# Swapping side chains on a nanobody against ribosomal protein bS6

The nanobody covers a β-sheet face of the Desulfuromonas small ribosomal subunit protein bS6, where hydrophobic side chains mix with charged ones, bordered by loops and an acidic tail.

Target: MRTYETIYIVHPEIVGDGYQAIVEKFKGILEGLKANVLKVDEWGTRKLAYPVKKQGRGTYVLMAYEAAADVIAELERRMRINENVIKFQTVLLENGYQETVPAAGETEGAEDVEEEVEDNE

Starting binder: QVQLVESGGGSVQAGGSLRLSCAASGSIFSFNVMGWFRQAPGKEREGVAALMIYFGPIYYADSVKGRFTVSLDNAKNTVYLQMNSLKPEDTALYYCAARKSYGRDFLKESSYAYWGQGTQVTVSA

This is the structural model for those sequences.
Amino acid sequence: MRTYETIYIVHPEIVGDGYQAIVEKFKGILEGLKANVLKVDEWGTRKLAYPVKKQGRGTYVLMAYEAAADVIAELERRMRINENVIKFQTVLLENGYQETVPAAGETEGAEDVEEEVEDNE
Amino acid sequence: QVQLVESGGGSVQAGGSLRLSCAASGSIFSFNVMGWFRQAPGKEREGVAALMIYFGPIYYADSVKGRFTVSLDNAKNTVYLQMNSLKPEDTALYYCAARKSYGRDFLKESSYAYWGQGTQVTVSA
């Protein structure tokens, strides 16, 4: 069992129940593969630094979990085929999960977001 | 062991520009988040900007938004901090830092495990 983080971006048009279904789907895939889900951290919709699959925005989700190495291949395979996931990346945390807190950026502009005033996705 | 080395510091007049570089002795792709920090004389070190290696810039401090841009050059294994419209209050020792975790806390120095030795930036009035 090793500690991993997977961050993925959901297509910005997927909102509400559809978005929640995607978050629960990938958490459930990890749980069904006997991974220990430590955290599911939803960062919300953000402007992308460059277009991804023709999208200038996306909704970020971070999962932290403990799993056997073969779990990663299956998780990423399922993400790769999901049309609503536009990008994902997994990292191995060789020194295990440290309790990092999402306290940074309480009021900081994590995104440069002037264009988002019209955004409803 | 990967080492981070900053370069590109120097002296410039207010309104000028500088570009800082942060190179890794190994692969920058050993990390997932890179941050730029600065420490002015007599002050605590503060976060300036952060970049996710595979996702691009993610945070800027309010004091530098619109003036500073962080970027990655994959071919040169190097992260840059482009500093435009420099002000005397930007005078500081600038550090790059790195970590493997994606977590938050992008501008908190305690969330970074790997640090360079710093490069001096001096902005004259």

All structures and binding effects here come from computer prediction, not from experiments. Numbering runs sequentially along each chain, without an antibody scheme. Each mutant is made from, and compared with, the incumbent: the best design so far.

## Y54F/R104I/D105M

Binder Y54, in CDR2, contacts target Q89 and makes backbone hydrogen bonds with Y50 and K87. In CDR3, R104 salt-bridges target D41, lies against W43 and hydrogen-bonds to E42's backbone, while D105 grazes target T100 and V101. Before ordering this mutant, should you expect it to hurt binding?

Result: Yes, predicted binding suffers. No reliable pose emerges, so the new contacts are unknown. Losing the salt bridge is one possible cause.

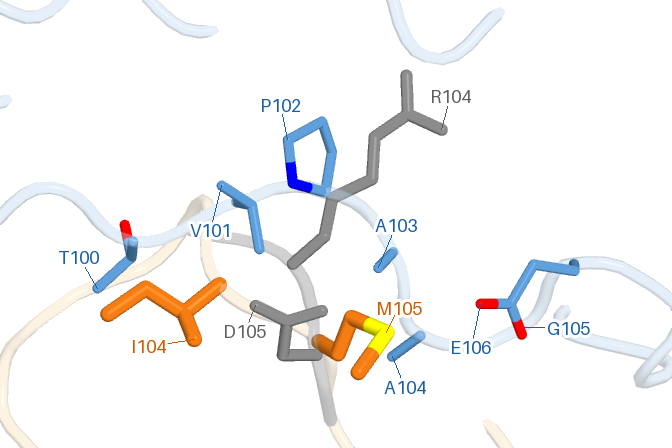
R104I and D105M are overlaid on the earlier pose near target T100 to E106, with old side chains gray, new ones orange and target residues blue. Dashes in these pictures mark polar contacts in a single prediction; the text counts only contacts that most of the models share.

## F55S/I58V/G103L

Binder F55, in CDR2, nestles among target I7, I9, Y60, K87 and Q89. I58 brushes target R46, and G103 brushes E5, W43 and L62. Is this mutant predicted to bind worse?

Result: Yes, far worse, and its placement is uncertain. Serine probably cannot fill the ring's space, though the other swaps may contribute.

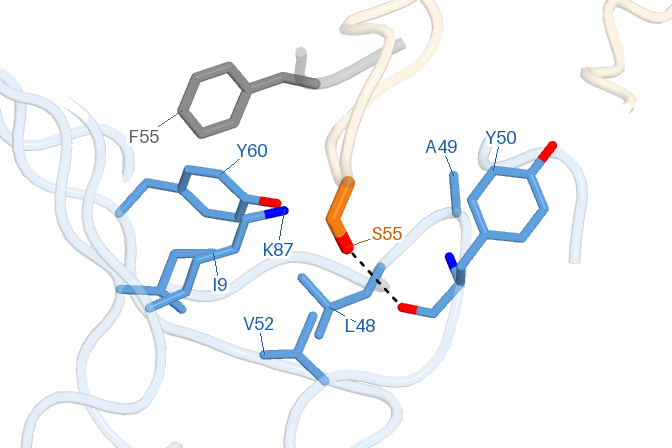
F55S is shown with target I9, Y50, Y60 and K87.

## S101N/R104T/L107F

In CDR3, S101 hydrogen-bonds to target E5, R104 holds D41 and W43, and L107 skims E108. True or false: these swaps weaken predicted binding.

Result: True, it weakens, again without a trustworthy pose. Threonine cannot form arginine's salt bridge, but no swap is isolated here.

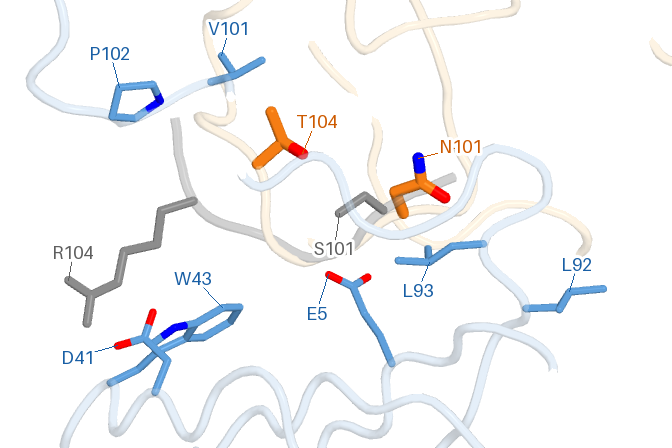
R104T and S101N are shown with target E5, D41 and W43.

## Y54V/P57D/E109P

Binder Y54 meets target Y50, K87 and Q89, P57 rests on target A49, and E109 in CDR3 has no stable contact. Judge this mutant: does predicted binding drop?

Result: No, it climbs, making this the incumbent. In a shifted pose, V54 keeps target Y50 and Q89 but loses K87, and D57 hydrogen-bonds to target Y60. Binder Y102 gains a hydrogen bond to target Q89, while R104 loses its bond to E42. The new polar contacts may help, as may shedding a negative charge against an acidic target.

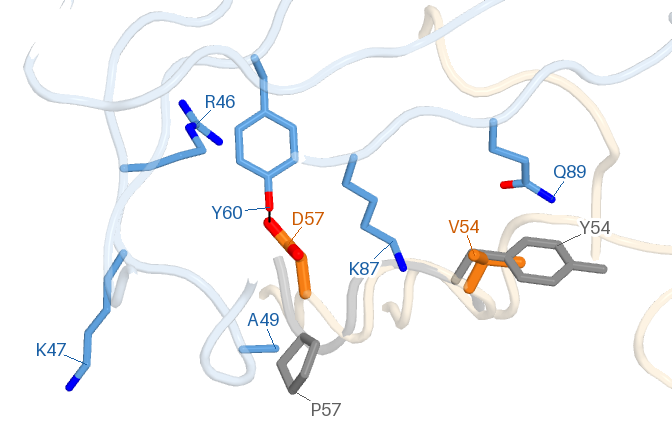
Y54V and P57D are shown with target A49, Y60, K87 and Q89.

## G56L

Binder G56, in CDR2, lightly touches target A49 and Y50. Would you expect a leucine here to hurt binding?

Result: No, the prediction is essentially neutral, and the incumbent stays. L56 settles against target Y50 as the pose shifts, but that contact alone seems to add little.

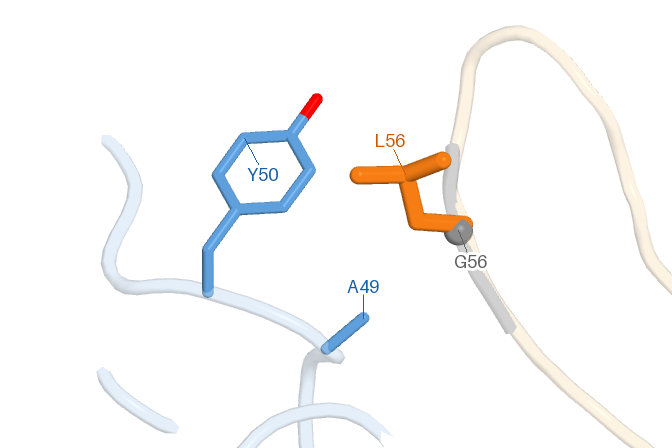
G56L is shown near target A49 and Y50, with the old binder overlaid on the new pose.

## G56L/Y102L/K108R

Binder G56 grazes target A49 and Y50. In CDR3, Y102 covers target I7 and V91 and hydrogen-bonds to Q89 and, through its backbone, E5. K108 brushes target V101. Is this mutant expected to bind worse?

Result: No, better, and it becomes the incumbent. L56 meets target Y50, L102 keeps E5, I7 and V91, and R108 hydrogen-bonds to V101's backbone and touches A103. The pose shifts, costing hydrogen bonds from binder V54 to target Y50 and binder Y59 to target R46. Since G56L alone is neutral, the gain probably needs at least one CDR3 swap.

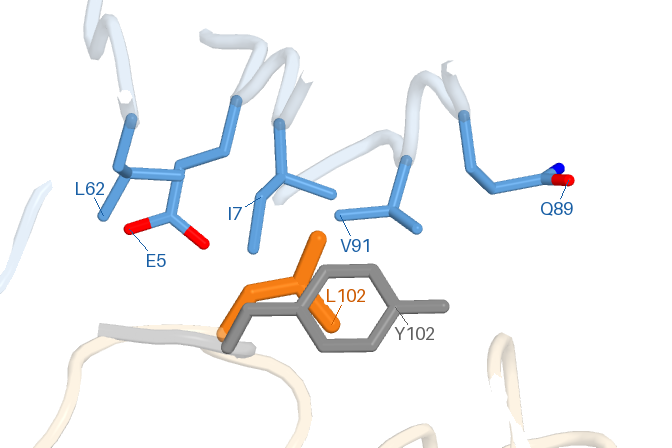
Y102L is shown with target E5, I7, Q89 and V91.

## M34V

Binder M34, in CDR1, makes no lasting target contact. True or false: M34V lowers predicted affinity.

Result: False; it hardly moves, and the swap is not kept. The pose shifts, but valine also stays off the target, which likely explains the tie.

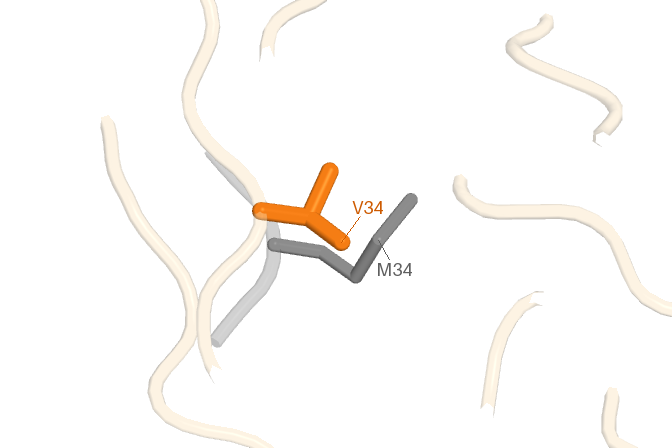
M34V is shown with no target residue close enough to draw.

## D105G

Binder D105 now lies against T100 and P102 in the target's tail. Judge D105G: does modelled binding fall?

Result: No, it rises, giving a new incumbent. G105's backbone hydrogen-bonds to target E106, and binder Y59 regains its bond to target R46. Removing a carboxylate may ease repulsion from the acidic tail, and glycine may let CDR3 bend toward it.

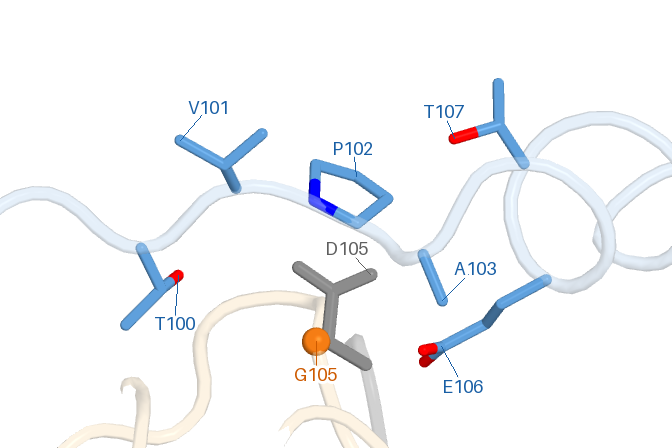
D105G is shown with target T100, P102 and E106.

## R104S

Binder R104 salt-bridges target D41, contacts W43 and P102, and makes a backbone hydrogen bond with T100, although it sits near positively charged R46. Before ordering R104S, should you expect it to hurt binding?

Result: Yes, predicted binding suffers badly. Serine only skims target D41, W43, T100 and E106. This lone swap suggests that arginine's reach and charge outweigh any repulsion from R46.

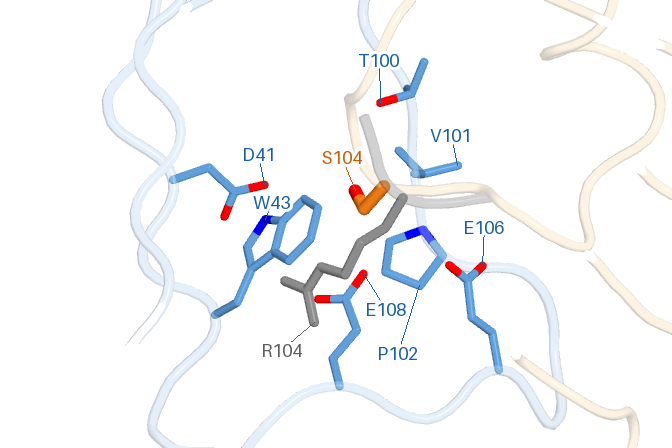
R104S is shown with target D41, W43, T100 and E106.

## N32S/L102F/R108Q/S111T

Binder N32, in CDR1, touches target V91. L102 engages target E5, I7 and V91, R108 holds V101, and S111 grazes T100. Is this mutant predicted to bind worse?

Result: No, about equally, so the incumbent stands. In a shifted pose, F102 adds target Q89 and V54 regains Y50, while S32 and Q108 make only faint contacts and T111 still grazes T100. Gains and losses may cancel.

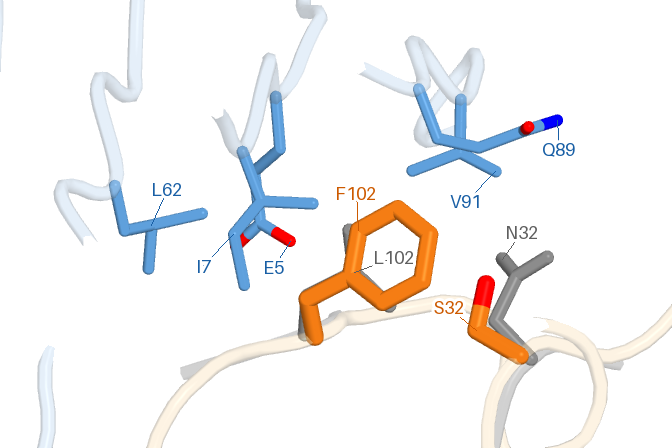
L102F and N32S are shown with target E5, I7, Q89 and V91.

## F29S/N32S/I58T/S111T

Binder F29, in CDR1, has no stable contact, and N32 touches target V91. I58 and S111 brush target E115 and T100, respectively. True or false: these swaps weaken predicted binding.

Result: False, it strengthens, and this mutant takes over as incumbent. None of the new side chains makes firm contact, so they offer no direct explanation. The pose shifts, however, bringing binder P109 against target E106 and letting S110's backbone hydrogen-bond to it, so the benefit may be indirect.

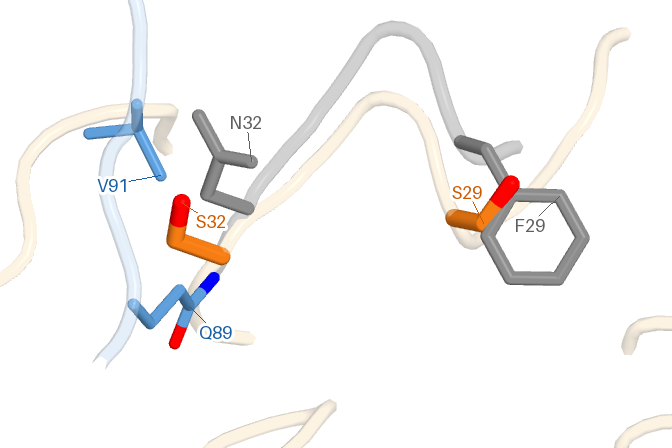
N32S and F29S are shown with target Q89 and V91.

## S101D/R104T/S110A

Binder S101 hydrogen-bonds to target E5, R104 holds D41 and W43, and S110 hydrogen-bonds to E106. Judge this mutant: does computed binding drop?

Result: Yes, steeply. D101 puts a negative charge beside target E5, T104 keeps W43 without the salt bridge, and both A110 and P109 lose target E106. Repulsion and lost polar bonds probably add up.

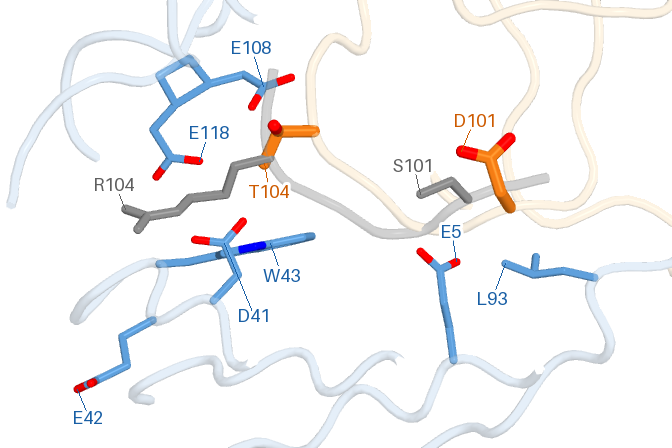
R104T and S101D are shown with target E5, D41 and W43.

## Y59K

Binder Y59, in CDR2, now only brushes target W43, R46 and E115. Would you expect a lysine here to hurt binding?

Result: No, it is predicted to be essentially neutral and is not kept. K59 skims target E114 and E115, and binder R104 no longer sits close to target R46. A charge that merely approaches the acidic tail seems to earn little.

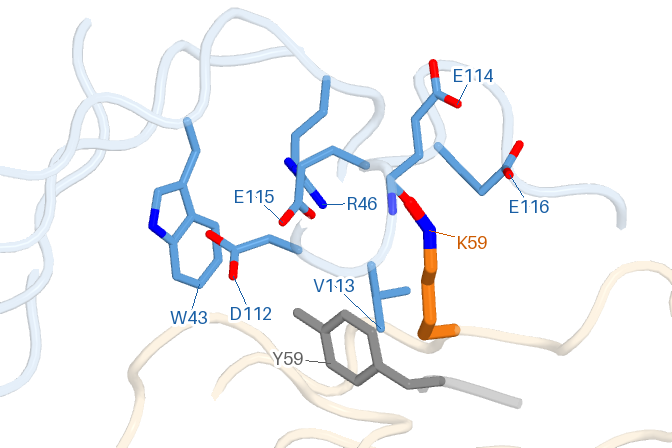
Y59K is shown with target W43, R46, E114 and E115.

## F55S/S101G/L102Y/G105L

Binder F55 sits among target I7, I9, Y60, K87, F88 and Q89. S101 bonds to target E5, L102 engages E5, I7, Q89 and V91, and G105 now has no lasting contact. Is this mutant expected to bind worse?

Result: Yes, much worse. S55 retains only target Y60, G101 loses the E5 bond, and the shifted pose breaks contacts from binder P109 and S110 to target E106. Y102 adds target W43 and L62, L105 meets P102 and E106, and the CDR1 backbone bonds to Q89. These additions apparently cannot offset the losses, of which the ring is plausibly the largest.

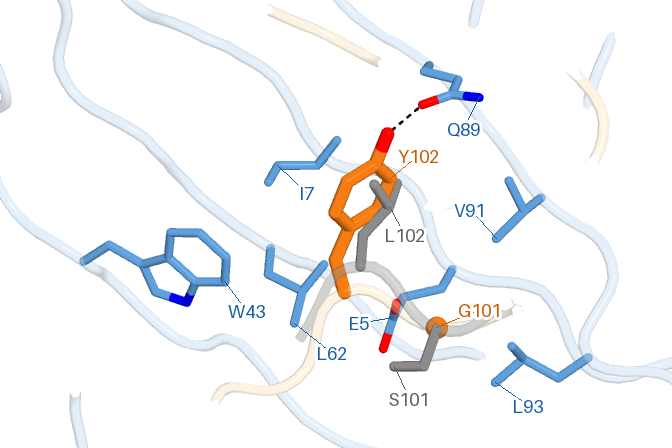
L102Y and S101G are shown with target E5, I7, W43, L62 and Q89.

## F55N/L56M/K100L/R108N

Binder F55 fills the patch around target I7, I9 and Y60, and L56 leans on Y50. In CDR3, K100 salt-bridges target E94, while R108 salt-bridges target E108 and contacts T100 and P102. True or false: these swaps weaken predicted binding.

Result: True, and by a wide margin. N55 only hydrogen-bonds to target Y60, M56 keeps Y50, L100 makes glancing contacts and N108 touches A103. The pose shifts, and binder P109 and S110 again release target E106. Losing the ring and the salt bridges together is the likely cause.

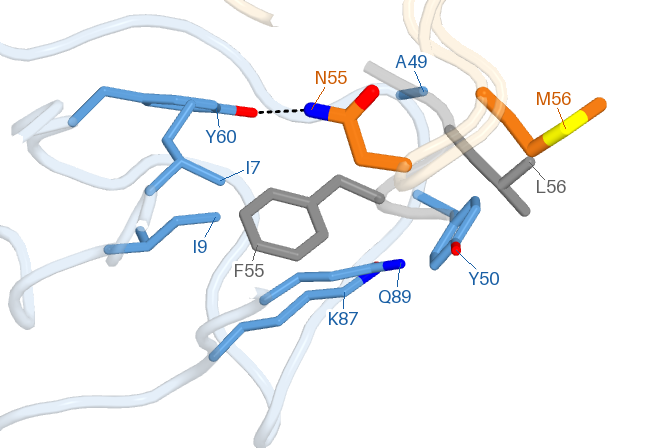
F55N and L56M are shown with target I7, I9, Y50 and Y60.

## R104G

Binder R104 pairs with target D41 and lies along W43, near R46. Judge R104G: does predicted binding drop?

Result: Yes, it drops, and the incumbent remains. Glycine only grazes target P102 and E108, and in the shifted pose binder P109 and S110 lose target E106. Arginine may therefore help position the rest of CDR3.

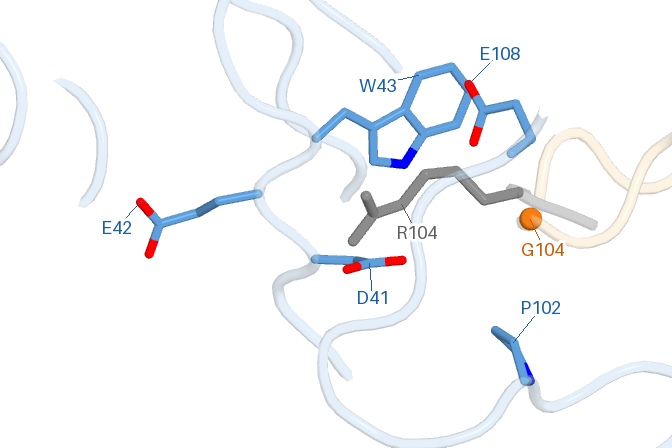
R104G is shown with target D41, W43, P102 and E108.

## The final design

The best design carries F29S/N32S/Y54V/G56L/P57D/I58T/Y102L/D105G/K108R/E109P/S111T. It is predicted to bind far better than the start, with a confidently modelled interface.

Final binder: QVQLVESGGGSVQAGGSLRLSCAASGSISSFSVMGWFRQAPGKEREGVAALMIVFLDTYYADSVKGRFTVSLDNAKNTVYLQMNSLKPEDTALYYCAARKSLGRGFLRPSTYAYWGQGTQVTVSA

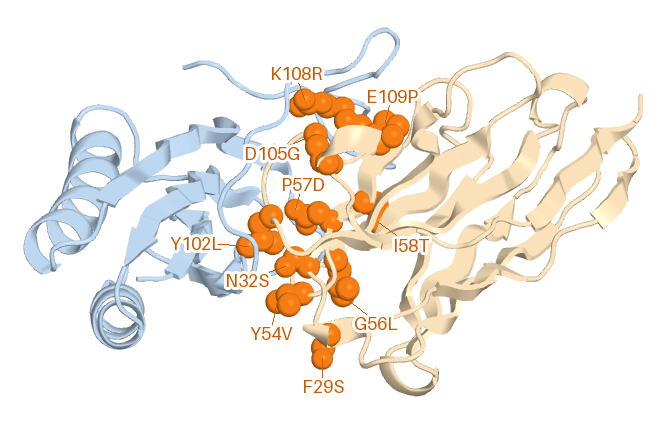
The final complex shows the target in pale blue, the binder in pale orange and changed side chains as orange spheres.

## What this target wants

The predictions most clearly favor arginine at binder position 104, pairing with target D41 and lying on W43. Every mutant replacing it fares worse, including both single swaps. They also favor phenylalanine at 55, against target I7, I9 and Y60, although its small polar replacements appear only alongside other swaps.

Binder position 102 accepts leucine or an aromatic ring over target I7 and V91, with its backbone bonded to E5. Serine at 101 also suits target E5. The best model adds binder D57 at target Y60, L56 at Y50, and M52 and F106 at W43, none shown to be individually essential.

Toward the acidic tail, the predictions favor glycine over aspartate at binder 105. Binder K100 and R108 pair with target E94 and E108, and binder S110 bonds to target E106. Avoid acidic side chains beside these glutamates or target E5, and avoid giving up the ring at binder 55 or the charge at 104 for extra contacts elsewhere.